Fitting a nanobody to a phage gp6-like head-tail connector protein

The site on this gp6-like head-tail connector protein, from Anaerotignum sp. MB30-C6, poses a problem of mixed chemistry. Its helices display leucines and aromatic rings among acidic and basic side chains, so a binder must cover greasy patches without stranding the charges beside them. All structures and binding outcomes here are computed, with no experiment behind them.

Target sequence: MDENLILTLVKQRLGFTSAVRDTYLQHIVKSVLDNLIWVRGIALDPERSDHTFFVVKCAVWEYQNKEKGEVGMPVWMRLELNNLMMKSKG

Starting nanobody (VHH), the first working design: EVQLVESGGGLVQAGGSLRLSCAASGFTISNADAYWYRQAPGKEREWVAAISFGGITSYADSVKGRFTISRDNSKNTVYLQMNSLKPEDTAVYYCNVDGLNYPYGYYNYWGQGTQVTVSS

In silico complex, binder last:
């Protein structure tokens, strides 16, 4: 996956224009990617922007919810993971 | 009521052009990422193009250089300009949008699709 593009998109969604949080956000992005690829076994395709945008949404959710002590993966994330498992290259 | 409505499909000769529209109602797409997918008969749905809420675009290899995704937030609409159409582009085209309303909401909506038929 293109981690620089992912960082750019995460910053856009969070409204960040400076590099102050870049190292922290990159760590979150790496954690999300490691979970999806190695823990969940999802075959992410760097050529597919729907895969890239899903990683971005997961990272944004992680950033926004880490301090709140939130439980479990949200329903929308589970549903999108299932859709990624079922989507195919035609 | 929330809806996405695709329009602009039809029958076109190979080499021709079509512009698809995806009009949103009942919500505002300005914070959404938008996508076009297509599904040919007997095949699984495949991704075609995407545009982020911030305007970054990406395309499947099979359509690069021929298709252009765009958005007009003032009209609450996403577009797909399809040029140099081939018979292989024949499919039902679906608009999809999703977004995160910080801090609480996620939404994902699909249109009903519009048929594109490219004859040789």
């Amino acid at each position: 996956m293109d981690e620089n593009l992912i960082l750019t998109l995460v910053k856009q969604r969070l409204g960040f224009t400076s590099a102050v949080r870049d190292t922290y956000l990159q760590h979150i992005v790496k954690s999300v990617l490691d979970n999806l690829i190695w823990v969940r076994g999802i075959a992410l395709d760097p050529e597919r922007s729907d895969h890239t945008f899903f990683v971005v949404k997961c990272a944004v959710w992680e950033y926004q919810n880490k301090e709140k002590g939130e439980v479990g993966m949200p329903v929308w994330m589970r549903l999108e993971l299932n859709n990624l498992m079922m989507k195919s290259k035609g | 009521e929330v809806q996405l409505v695709e329009s602009g499909g039809g029958l076109v000769q190979a080499g021709g052009s079509l512009r698809l529209s995806c009009a949103a109602s009942g919500f505002t797409i300005s914070n959404a990422d938008a996508y076009w997918y297509r599904q040919a008969p007997g095949k699984e749905r495949e991704w075609v193009a995407a545009i982020s809420f911030g305007g970054i675009t990406s395309y499947a290899d099979s359509v690069k250089g021929r298709f252009t995704i765009s958005r007009d937030n003032s009209k609450n609409t996403v577009y797909l300009q399809m040029n140099s159409l081939k018979p292989e582009d024949t499919a039902v085209y679906y608009c999809n949008v999703d977004g995160l309303n910080y801090p609480y909401g996620y939404y994902n909506y699909w249109g009903q699709g519009t048929q594109v038929t490219v004859s040789s």

Residues are numbered sequentially along each chain, without an antibody numbering scheme. Both chains have a Phe53: the target's lies against binder Asp33, Tyr35, Ala50 and Ser52, while the binder's sits in CDR2.

1. Taken on its own, N108K in CDR3 appears to disfavor binding in the model. Binder Asn108 only grazes target Glu80. A lysine could in principle pair with that acid, but the variant has no reliable pose, and the contacts do not explain the result.

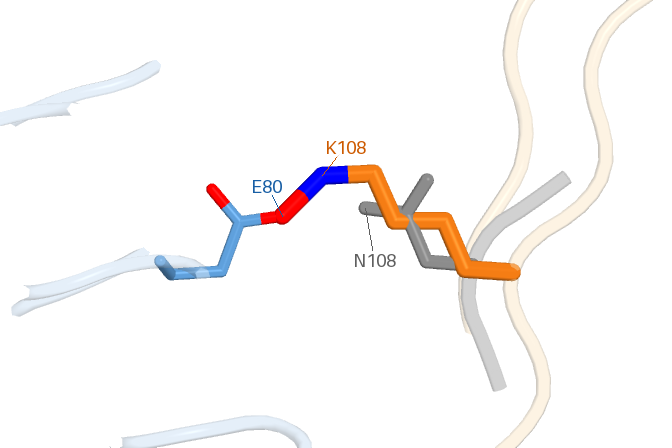
N108K near target Glu80, with the old side chain gray, the new one orange and target residues blue. Only one of the repeated predictions is pictured each time, with dashes for its possible hydrogen bonds; only those that persist from model to model count as bonds in the text.

2. If you make D33H, I51T and P103D together, predicted binding goes down. Asp33 in CDR1 forms salt bridges with target Arg13 and Lys57, whereas Ile51 in CDR2 and Pro103 in CDR3 hardly reach the target. Removing the acid between two positive charges is a plausible cause, though no mutation is isolated and the new pose is uncertain.

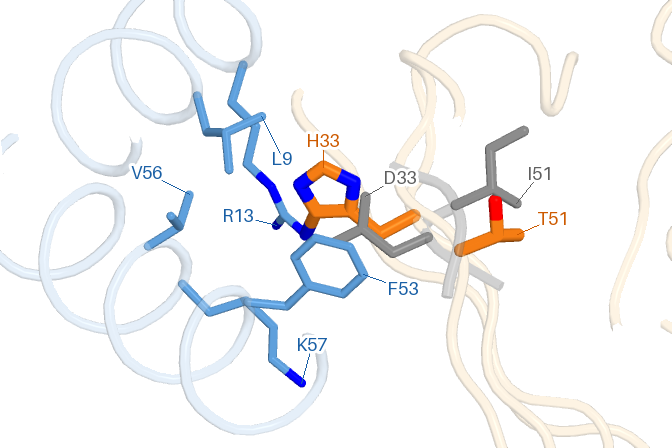
D33H and I51T, with target Arg13, Phe53 and Lys57.

3. The predicted affinity conferred by F53Q trails that of the working design. The binder's Phe53 rests against target Gln12 and Arg13, whose side chains offer flat ends and methylene groups to a ring. Flexible, polar glutamine probably covers them less well, and the model cannot place this variant with confidence.

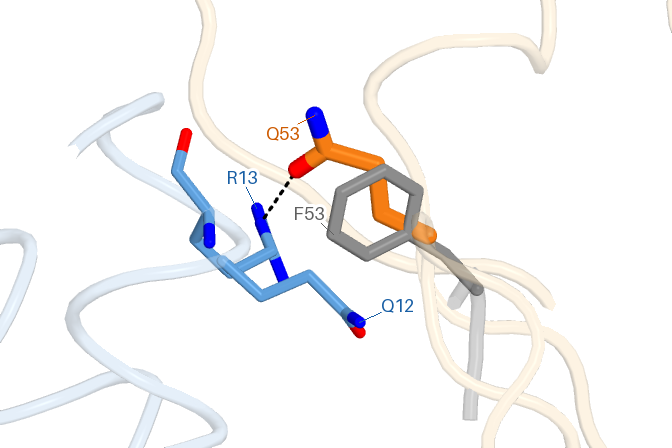
F53Q beside target Gln12 and Arg13.

4. Predicted affinity class for Y59N with D98F: compromised. Tyr59 in CDR2 has no lasting contact, but Asp98 in CDR3 forms a salt bridge with target Lys57. Phenylalanine would remove both that bridge and an unfavorable approach to target Glu80. No dependable pose emerges; the bridge may matter more than the repulsion, although Y59N could contribute.

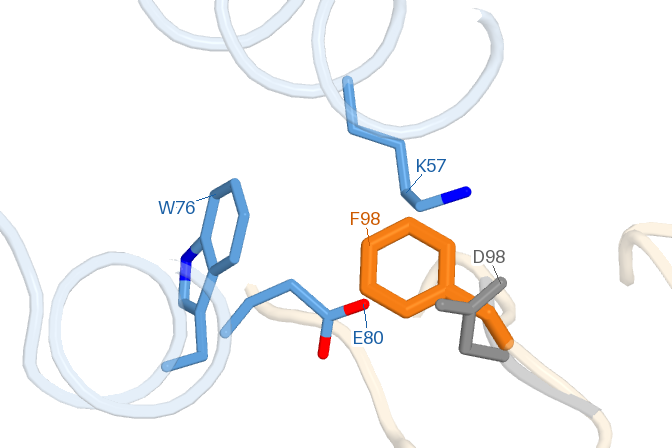
D98F overlaid on the earlier pose, with target Lys57, Trp76 and Glu80.

5. The combination of Y35F, S52P and Y106L is likely a setback for predicted binding. Tyr35 in CDR1 hydrogen-bonds to target Lys57, and Tyr106 in CDR3 to target Glu80 while leaning on target Trp76. Neither replacement can make those bonds, and proline would constrain CDR2 beside target Phe53. With the pose unresolved, any of these could be responsible.

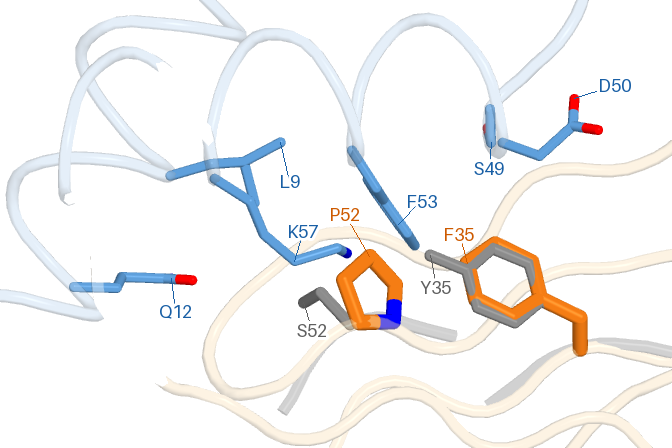
Y35F and S52P overlaid on the earlier pose, with target Asp50, Phe53 and Lys57.

6. Seemingly, the S52T variant's computed affinity is lower than the working design's. Binder Ser52 sits against target Phe53. Threonine keeps the hydroxyl and adds only a methyl branch, yet the model finds no convincing pose, which suggests there is little spare room here.

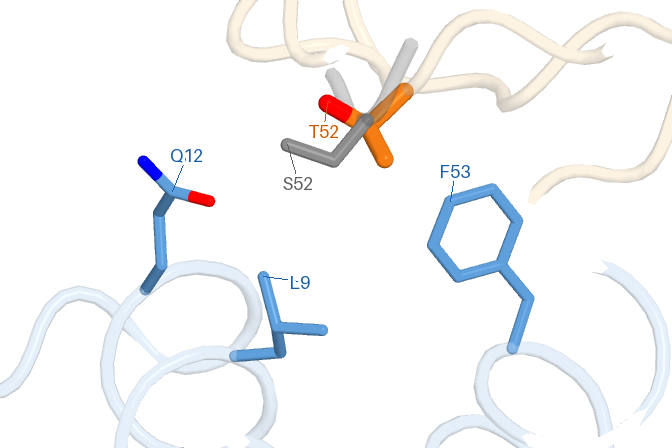
S52T near target Leu9, Gln12 and Phe53.

7. By itself, F53V appears to disfavor binding in the model, and its placement is uncertain. Valine keeps this CDR2 position hydrophobic, but is probably too short to span target Gln12 and Arg13. Together with the glutamine result, this suggests that the ring's breadth and shape matter.

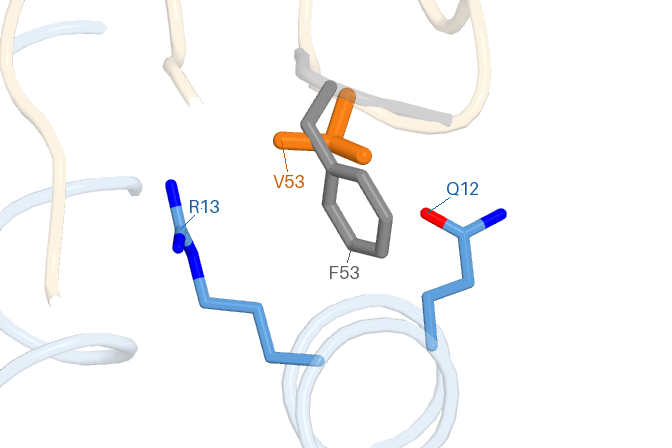
F53V overlaid on the earlier pose, with target Gln12 and Arg13.

8. If you make A32L in CDR1, predicted binding goes up. Ala32 brushes target Arg13, while leucine makes no consistent contact, so the effect is presumably indirect. Binder Leu100 gains a backbone hydrogen bond to target Arg13 and packing against target Trp61. Binder Asp33 loses its bridge to that arginine, and binder Asp61 no longer crowds the like charge of target Glu47. The loops may be settling differently. A32L enters the working design.

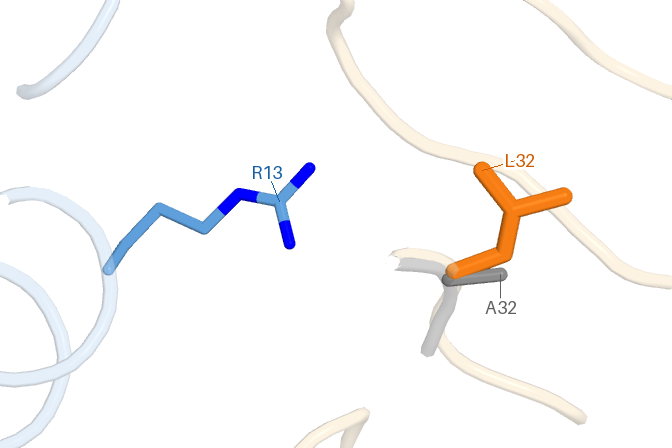
A32L near target Arg13.

9. The predicted affinity conferred by D98L and Y102T falls far behind that of the working design. These CDR3 mutations remove the Asp98 salt bridge to target Lys57 and the ring that lies against target Gln64. No trustworthy pose results. Leaving the lysine short of an acidic partner may again be costly, but the two losses cannot be separated.

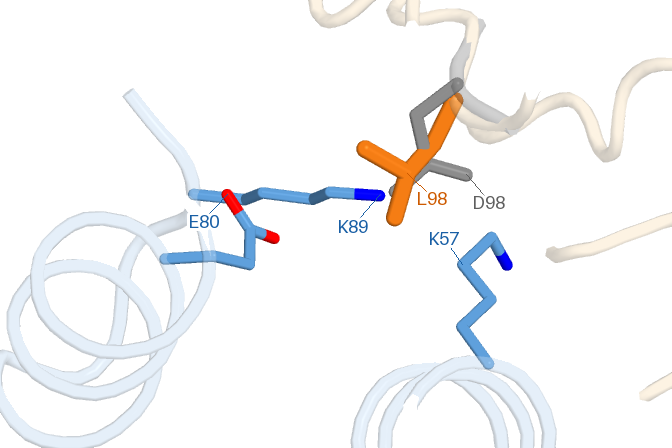
D98L overlaid on the earlier pose, with target Lys57 and Glu80.

10. Predicted affinity class for A34G with S52A: improved. Position 34 in CDR1 has no regular target contact before or after, and Ala52 meets target Phe53 as serine did. Binder Ile56 now also reaches target Leu5, although the repulsion between binder Asp61 and target Glu47 returns. A small nonpolar side chain may let CDR2 nestle closer, but neither mutation can claim the gain alone. Both are carried forward.

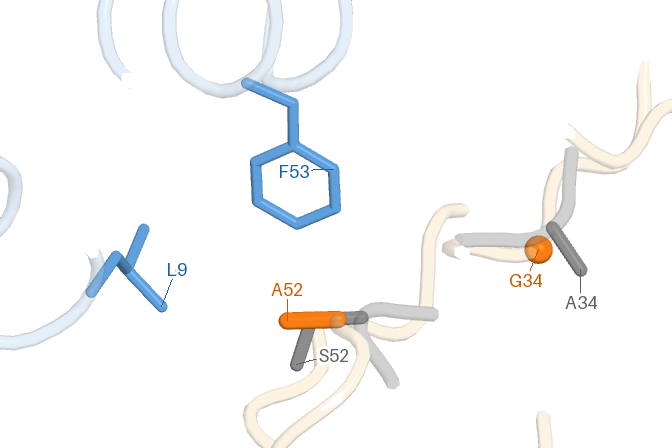
S52A and A34G, with target Leu9 and Phe53.

11. I51F is likely a major setback for predicted binding. Ile51 in CDR2 only skims target Phe53, so lost contact explains little. This position usually points into a nanobody's own core, where a larger ring could distort the loop, though the variant gives no firm pose to check.

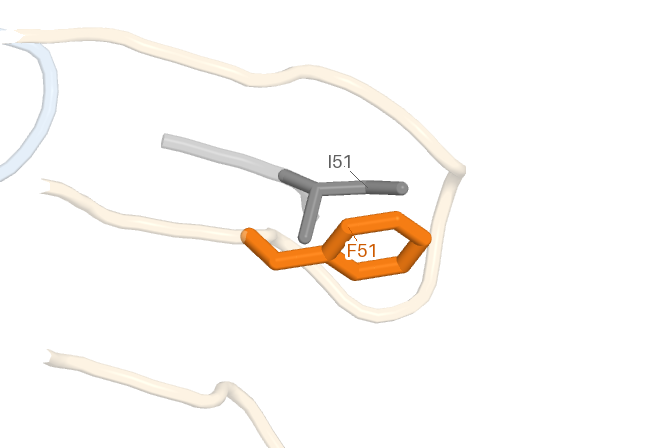
I51F, with no target residue close enough to draw.

12. With N101L, Y104D and N108K together, computed affinity is seemingly higher than the working design's. Binder Asn108, which by now hydrogen-bonds to target Glu80, gives way to a lysine that packs against it and forms a salt bridge. Position 101 still just brushes target Arg13, position 104 makes no stable contact, and binder Leu100 loses its backbone bond to the arginine. The new charge pair is an appealing explanation, but N108K alone fared worse in design 1, so any benefit seems to depend on context. All three CDR3 mutations join the working design.

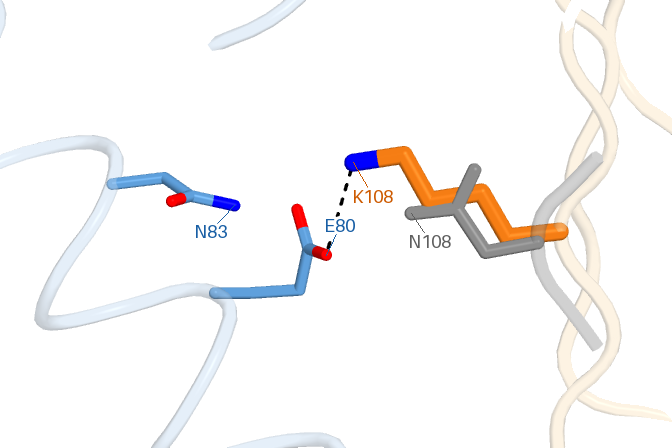
N108K beside target Glu80 and Asn83.

13. Taken alone, A52V appears to disfavor binding strongly in the model. Ala52 fits against target Phe53, whereas the valine variant has no settled pose. Valine resembles threonine in shape, so the shared problem is probably branched bulk rather than polarity.

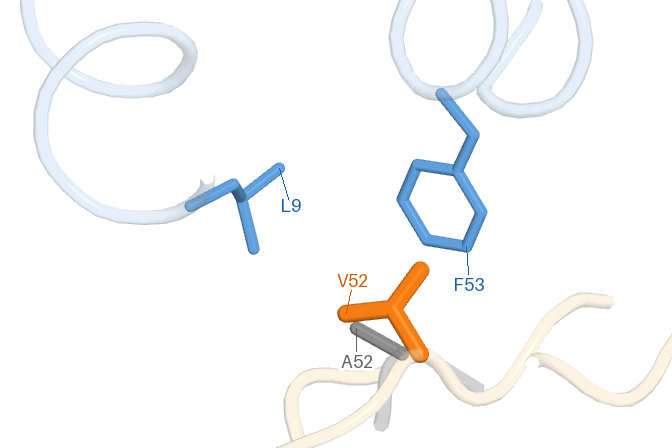
A52V overlaid on the earlier pose, with target Leu9 and Phe53.

14. If you make A52I, D98E and G99S, predicted binding drops sharply, and the pose becomes uncertain. Isoleucine puts another branched side chain against target Phe53, which could suffice given the valine result. Glu98 keeps the charge facing target Lys57 but lengthens its reach, and Ser99 would stiffen CDR3 where glycine grazes that lysine. Their separate effects are unknown.

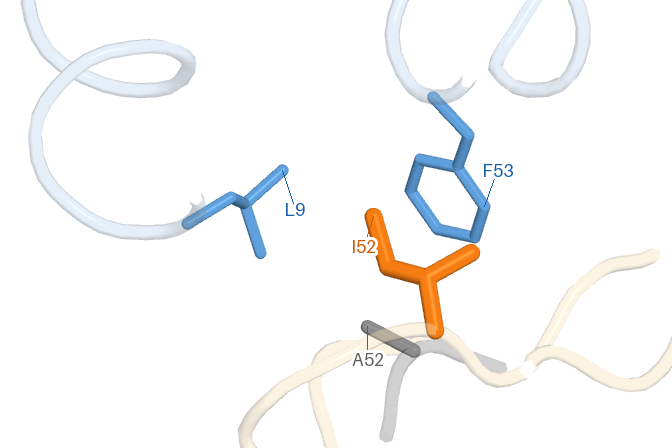
A52I overlaid on the earlier pose, with target Leu9 and Phe53.

15. The predicted affinity conferred by F53Y, G54N and G99S trails the working design's by a wide margin. Tyrosine retains the ring facing target Gln12 and Arg13 but adds a hydroxyl. The other mutations replace loop glycines that lightly touch target Gln12 and Lys57. Backbone strain is one possibility, but without a credible pose or separate variants, the cause stays open.

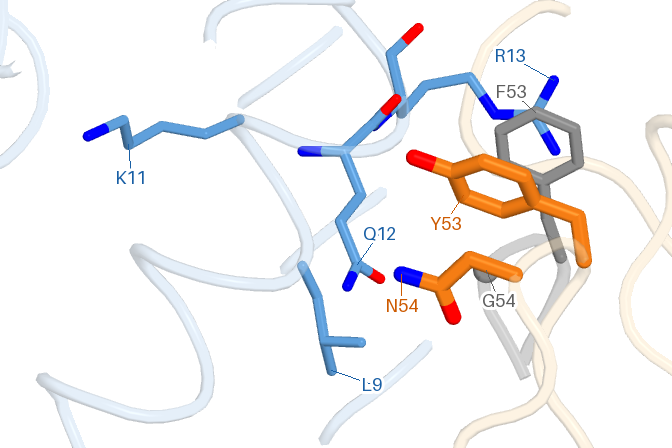
F53Y and G54N overlaid on the earlier pose, with target Gln12 and Arg13.

16. Predicted affinity class for I56L with L101D: compromised. Ile56 in CDR2 packs against target Leu5 and Leu9, while leucine only skims them and target Phe53. Asp101 makes no lasting contact despite the nearby target Arg13, although binder Leu100 regains its backbone bond to that residue. Looser hydrophobic packing may explain the decline, but L101D could share the blame.

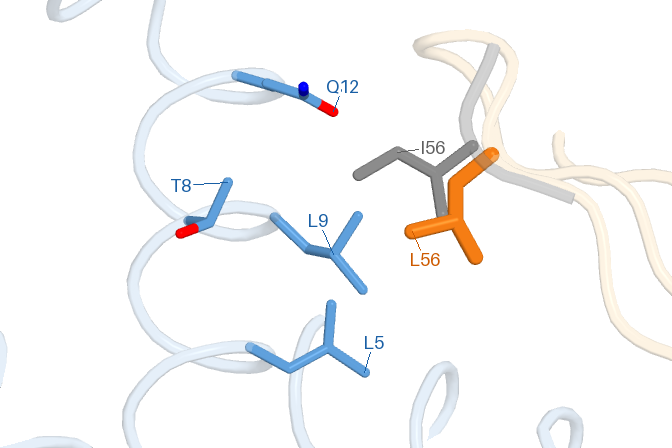
I56L beside target Leu5, Thr8, Leu9 and Gln12.

The best overall is design 12, carrying A32L, A34G, S52A, N101L, Y104D and N108K. Its predicted binding is far better than the starting nanobody's, and its interface is modelled with moderate confidence.

Final sequence: EVQLVESGGGLVQAGGSLRLSCAASGFTISNLDGYWYRQAPGKEREWVAAIAFGGITSYADSVKGRFTISRDNSKNTVYLQMNSLKPEDTAVYYCNVDGLLYPDGYYKYWGQGTQVTVSS

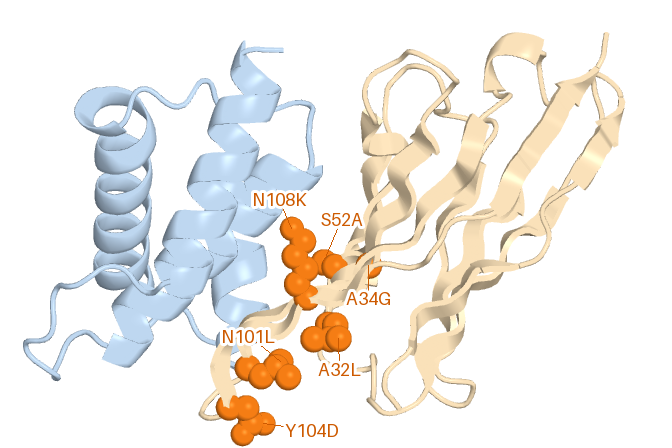
The final complex, with the target pale blue, the binder pale orange and the mutated side chains as orange spheres.

The predictions favor a close fit around target Phe53, with a small residue at binder position 52 alongside Ala50 and Tyr35. They favor keeping binder Phe53 against target Gln12 and Arg13, and Ile56 against target Leu5 and Leu9. Binder Leu100 and Tyr106 cover the hydrophobic patch formed by target Val60, Trp61 and Trp76, while framework Tyr37 and Trp47 meet the region around target Asp50.

Among the charges, the preferred arrangement surrounds target Lys57 with binder Asp33, Asp98 and the Tyr35 hydroxyl. Binder Lys108 pairs with target Glu80, though it is favored only in the company of other mutations. Leu32 helps in the model without a steady contact of its own.

The predictions argue against branched side chains at binder position 52, phenylalanine at 51, and glutamine or valine at 53. More tentatively, since these changes come only in combinations, they discourage altering the aspartates at 33 and 98 or the glycines at 54 and 99.